Student: The target is a lipocalin-like domain-containing protein from Cyclobacteriaceae.

Its sequence is MQKIFWKLSLLAIVMLGFQSCGGDKPAPDPPKTPEQIATEALTGTGTLSWSISNGGSVTRDGRDVTDLYSTFELILNSGSSKTFTARNSNDLFDASGNWSFAGTNFDKIQLTGTKPAAGREISFTQTGTNLRLTLTIPAPGARQEGTLAIAGNYTFNLIKK

The starting minibinder is SSEAELRARLAELQRQLVEYQAREKRIKGEIEPYKDQPGSPEYIRLNDELFKAVIRVAQLKRQIKEIRAAL

Backbone model:
């Protein structure tokens, strides 16, 4: 008797909680997925341009190098395909290619190409009109010369154009 | 004329390229004694200046290539 009444009480509680009304309000749209939210943060309705103008900055190993990137621009697209254009990156990025999310948390991207940043995981945080990108360009191995001067931990604080 | 303006710009860029290449070479020599002290103030300052010189050389080479293609 007690077990049957307890089960009937649980059923009644569920039925009462489900009485969200036969009123004529349209059903709300489904929540956006984390991927949709991240894609919209990067590309808006399909394309966004991110630049240094109006308060952006670049640091390398915590040091300000903004004046070397003052005309840098990153354009991200999400229409029929995920593409990018990068301008005035001092050959850190390829001029164009594809972008994709890296990992499973939709907080990192990677770019196609052959320049130092290609294939590297780029962490991002987007808030308001700011997009912060962080990436590491590894130093060459002990026996390699060359790209030591370009190696480092970069932070780009970009502003929505 | 537009050609005369481009050639004047090219000559200035070439002068700056020589200056920044010399700066890069000098800093590469100055930083060598500190290569095992990457946390030292001397290394940090010289590495920052080396980075700036290397990037400026690359920018100048690209600008020179663009001007030459326009001539």
């Amino acid at each position: 008797m007690q077990k049957i009444f307890w089960k009937l009480s649980l059923l009644a509680i569920v039925m009462l909680g489900f009485q969200s009304c036969g009123g004529d309000k349209p059903a709300p749209d489904p929540p956006k997925t984390p991927e949709q939210i991240a894609t919209e943060a990067l590309t808006g309705t399909g394309t966004l341009s991110w630049s240094i103008s109006n308060g952006g900055s670049v640091t390398r190993d915590g040091r300000d190098v903004t004046d070397l990137y003052s005309t840098f621009e990153l354009i991200l697209n999400s229409g029929s395909s995920k593409t990018f254009t990068a301008r005035n990156s001092n050959d850190l990025f390829d001029a164009s290619g594809n972008w994709s999310f890296a990992g499973t948390n939709f907080d990192k991207i990677q770019l196609t190409g052959t320049k130092p940043a290609a294939g590297r995981e780029i962490s991002f945080t987007q808030t308001g009109t700011n997009l912060r990108l962080t990436l590491t360009i590894p130093a060459p191995g002990a026996r390699q010369e060359g790209t030591l001067a370009i190696a480092g931990n970069y932070t780009f604080n970009l502003i929505k154009k | 004329s537009s050609e005369a303006e481009l050639r004047a710009r090219l000559a200035e860029l070439q002068r700056q390229l020589v200056e920044y290449q010399a700066r890069e070479k000098r800093i590469k020599g100055e930083i060598e004694p500190y290569k095992d002290q990457p946390g030292s103030p001397e290394y940090i300052r010289l590495n920052d200046e080396l980075f700036k010189a290397v990037i400026r050389v690359a920018q100048l080479k690209r600008q020179i290539k663009e001007i030459r293609a326009a001539l």

Tutor: All the structures and outcomes here are computed predictions, and none has been checked by experiment.

Student: Would I55Q in the binder disrupt binding to the target?

Tutor: Yes, predicted binding is severely disrupted. I55, on the binder's second helix, rests against the target's L68 and N90. With glutamine there, the complex has no reliable arrangement, so the new contacts are unknown. A polar amide is probably a poor replacement for a hydrophobic side chain beside a leucine. The starting sequence remains the working design.

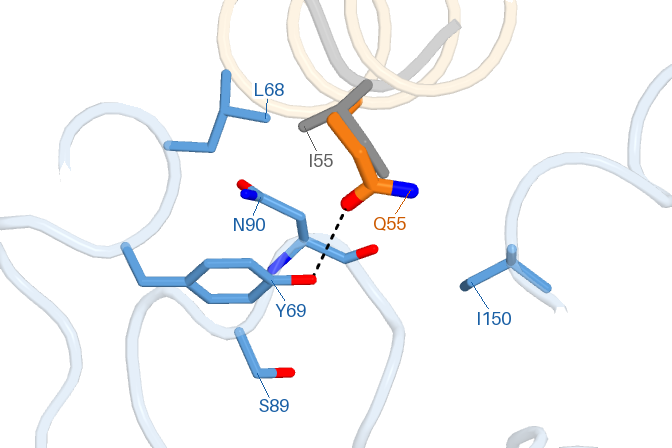
I55Q near target L68, Y69, S89, N90 and I150, with the old side chain in gray, the new one in orange and target residues in blue. Here and below, any dashes link polar atoms that lie close in one sampled model; the text goes by what most predictions agree on, which may be fewer bonds.

Student: Is it correct to say that the I55M variant outperforms the working design?

Tutor: No, it is predicted to underperform. Isoleucine's packing on target L68 and N90 again gives way to an uncertain placement. Methionine is hydrophobic but longer and more flexible, which suggests that this site cares about shape as well as greasiness. I55 stays.

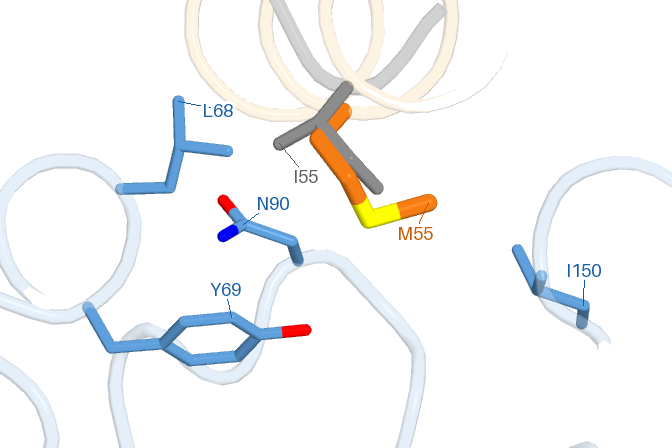
I55M beside target L68, Y69, N90 and I150.

Student: Tighter or looser binding after I27L?

Tutor: Neither, really, in the prediction. Position 27 lies on the binder's first helix, and neither isoleucine nor leucine keeps a consistent contact with the target, which may be why the swap matters so little. It is not carried forward.

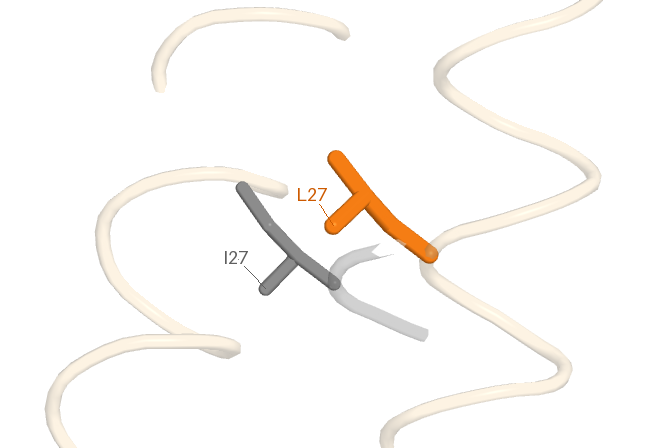
I27L, with no target residue close enough to be drawn.

Student: True or false: Q59V strengthens binding.

Tutor: False; modelled binding gets weaker. Q59, on the second helix, hydrogen-bonds to the backbone of target L68 and to N90, and also leans on N90. The valine variant cannot be placed with confidence. Its side chain is short and cannot form hydrogen bonds, so losing those links is the likely cost. The working design keeps Q59.

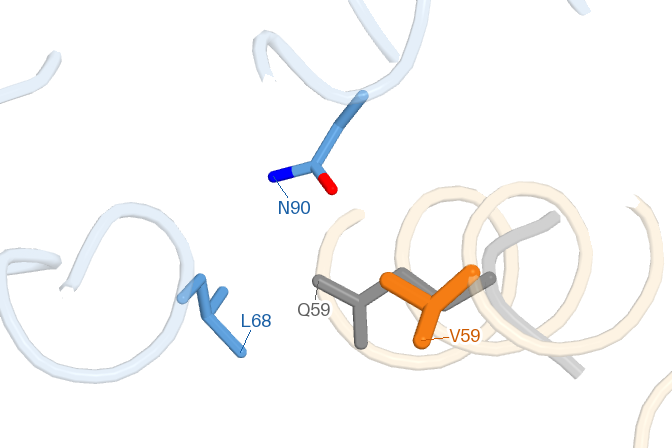
Q59V with target L68 and N90.

Student: Would K52R disrupt binding?

Tutor: No, it greatly enhances predicted binding. Lysine at this second-helix position only grazes target L68. Arginine packs against L68, forms a salt bridge with D67 and hydrogen-bonds to the backbone of D64. Elsewhere, binder R62 gains a salt bridge with target D91. Since the charge is unchanged, the benefit in this design plausibly comes from arginine's reach and its broad guanidinium group. K52R joins the working design.

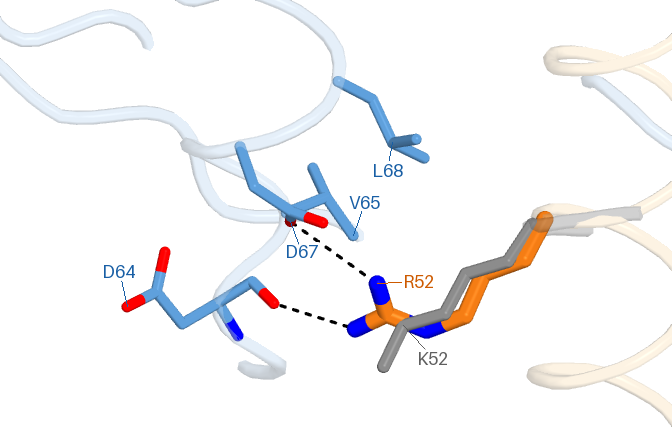
K52R among target D64, V65, D67 and L68.

Student: Does the V57I variant outperform this new working design?

Tutor: No, predicted performance is on par. Although position 57 is on the second helix, neither valine nor the slightly larger isoleucine engages the target steadily. The extra carbon apparently finds nothing to grip, and V57 stays.

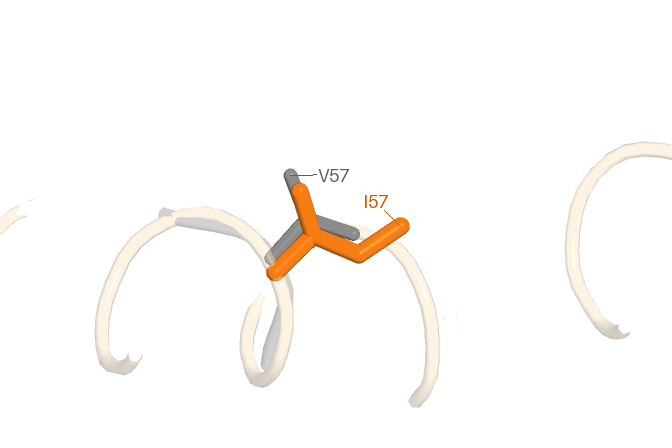
V57I, with no target residue near enough to show.

Student: Is binding tighter or looser after D48L?

Tutor: Neither, as modelled. D48, on the second helix, lies against R63 in a target loop and forms a salt bridge with it. Leucine keeps the packing but gives up the charge pairing. Either that salt bridge adds little, or leucine's contact makes up for it. The working design retains D48.

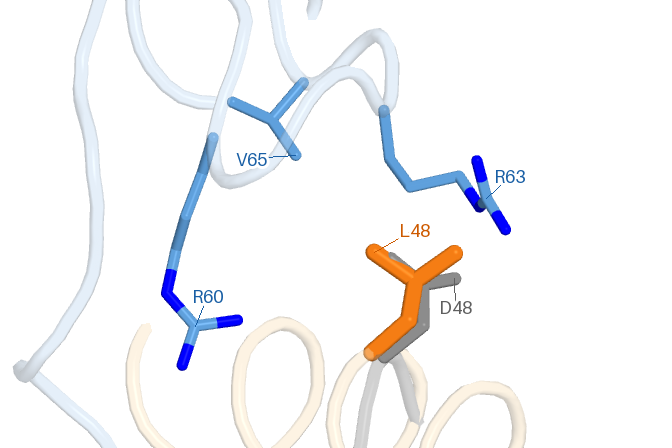
D48L near target R60, R63 and V65.

Student: True or false: N47V strengthens binding to the target.

Tutor: False; binding is expected to weaken. N47, on the second helix, hydrogen-bonds to R60 on a target strand, whereas valine makes no lasting contact. The salt bridge from binder R62 to target D91 disappears too. The asparagine may help seat the whole helix, so that its loss is felt farther along. N47 is kept.

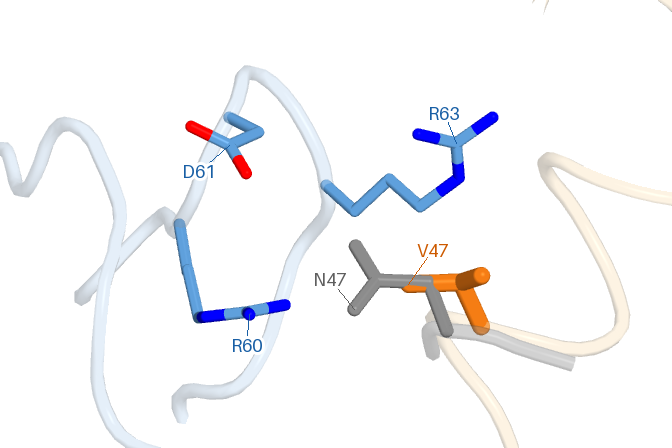
N47V with target R60, D61 and R63.

Student: Would I44V disrupt binding?

Tutor: No, predicted binding looks undisturbed. At this step, I44 on the second helix only brushes target R63, and valine does the same. Trimming such a marginal contact seems to cost little. The working design is unchanged.

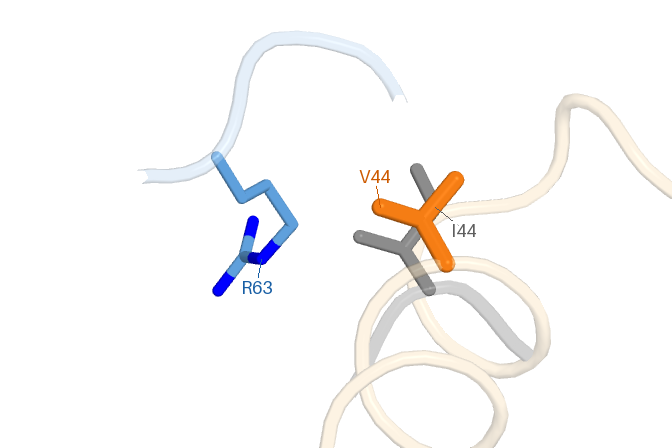
I44V next to target R63.

Student: Is it correct to say that R52P beats the working design?

Tutor: No, it underperforms in the prediction. Proline still packs against target L68, but the salt bridge to D67 and the hydrogen bond to the D64 backbone are gone. Binder R56 pairs with D67 instead, evidently without making up the loss. Proline also lacks a backbone amide hydrogen and may strain the helix. R52 stays.

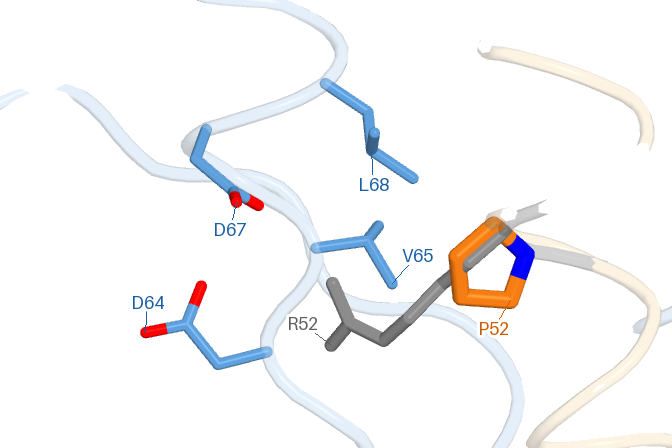
R52P beside target D64, V65, D67 and L68.

Student: Tighter or looser after K28R?

Tutor: Neither; computed binding is about the same. K28, on the first helix, lies against target E145 and forms a salt bridge with it. Arginine instead hydrogen-bonds to the backbone of E145 and G146. That looks like an even trade of polar contacts, and the substitution is not adopted.

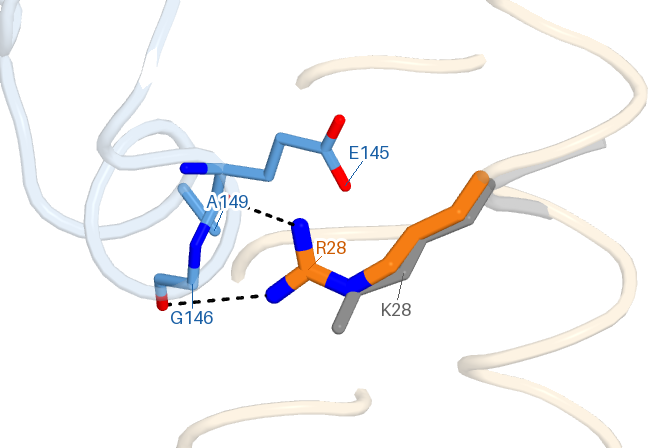
K28R near target E145, G146 and A149.

Student: True or false: R56I strengthens binding.

Tutor: True, predicted binding improves. In the working design, R56 on the second helix has no stable partner on the target, while isoleucine settles against L68. That helical target residue already meets binder F51, R52 and I55, so the gain plausibly comes from extending the nonpolar packing around it. R56I is carried forward alongside K52R.

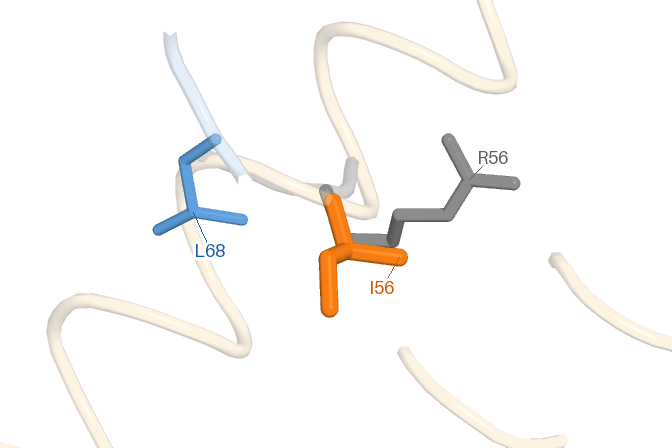
R56I next to target L68.

Student: Would F51Q disrupt binding to the target?

Tutor: Yes, modelled binding suffers. From the second helix, F51 fits among target R60, V65, L68, I150 and Y154. Glutamine hydrogen-bonds to R60 and to the backbone of L148 and A151, and packs against R60 and A149. Binder K28 and D48 gain salt bridges with target E145 and R60, respectively, while binder I44 loses its packing on R63. The new polar links apparently cannot replace a large ring in a mostly hydrophobic site. F51 stays.

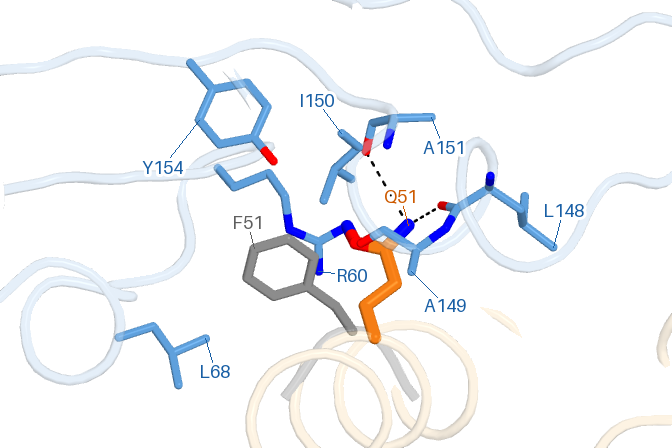
F51Q among target R60, L68, L148, A149, I150, A151 and Y154.

Student: Is it correct that the R52N variant outperforms the working design?

Tutor: No, it is predicted to do far worse. Asparagine only skims target L68 and makes neither of arginine's links to D64 and D67, probably because it is short and uncharged. Binder I44 and I56 also lose their packing on target R63 and L68, though binder L50 gains contact with A149. This wider shift may add to the damage. R52 is retained.

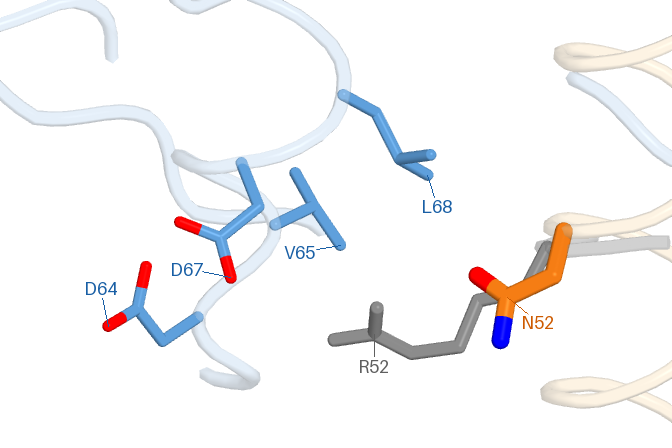
R52N with target D64, V65, D67 and L68.

Student: Tighter or looser binding after A58I?

Tutor: Tighter, by prediction. The small alanine on the second helix makes no sustained contact, while isoleucine reaches the target loop residues N90 and D91. Even polar residues offer a surface to pack against, and the larger side chain probably fills spare room there. Binder I56 loses its contact with target L68, but the balance is favorable, and A58I enters the working design.

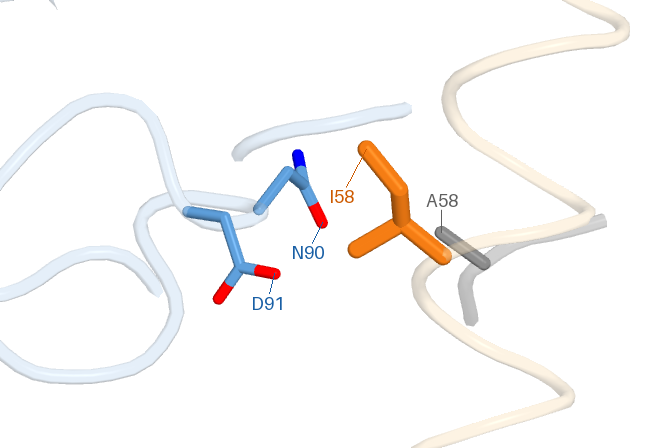
A58I beside target N90 and D91.

Student: True or false: R52K strengthens binding.

Tutor: False; predicted binding is essentially unchanged. Lysine gives up the links to target D64 and D67 and hardly reaches L68, so the contacts do not explain this result. Arginine's earlier advantage over lysine was large. Perhaps the design depends on it less with I56 and I58 present, though no step separates their roles in this. The working design keeps R52.

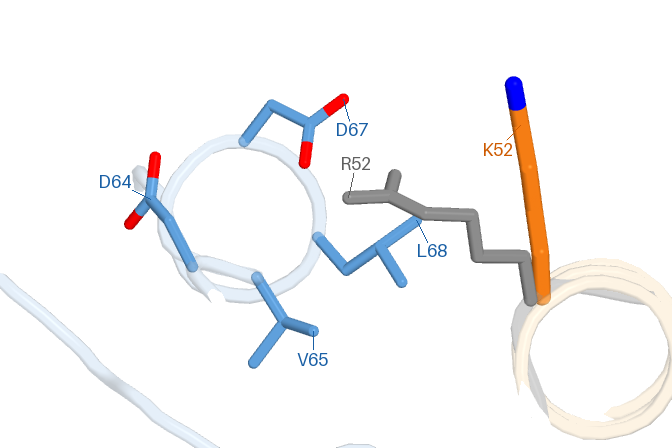
R52K near target D64, V65, D67 and L68.

Student: Which design ranks best overall?

Tutor: The one carrying K52R+R56I+A58I. It is predicted to bind far better than the start, and its interface is modelled with confidence.

Its sequence is SSEAELRARLAELQRQLVEYQAREKRIKGEIEPYKDQPGSPEYIRLNDELFRAVIIVIQLKRQIKEIRAAL

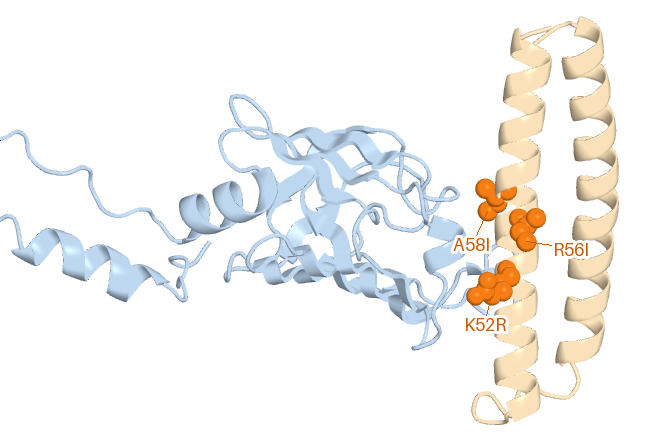
The whole final complex, with the target in pale blue, the binder in pale orange and the side chains that differ from the start as orange spheres.

Student: What does this target want from a binder?

Tutor: The predictions favor a hydrophobic face on the binder's second helix, edged with polar contacts. At its center, they favor an aromatic ring at 51, among target R60, V65, L68, I150 and Y154, and isoleucine at 55, against L68 and N90. Binder L50 and V54 cover target A149, although neither is varied here. Isoleucine is preferred to alanine at 58, beside target N90 and D91. It also beats arginine at 56, though that contact with L68 does not persist in the final design.

Around the edge, they favor hydrogen-bonding amides: N47 for target R60, and Q59 for N90 and the L68 backbone. Position 52, near target D67, does best with a long, positively charged side chain. Arginine is far ahead in the starting design, while lysine does about as well in the final one.

The substitutions tried at 27, 28, 44, 48 and 57 make little difference. The predictions argue against glutamine at 51 or 55, methionine at 55, valine at 47 or 59, and proline or asparagine at 52.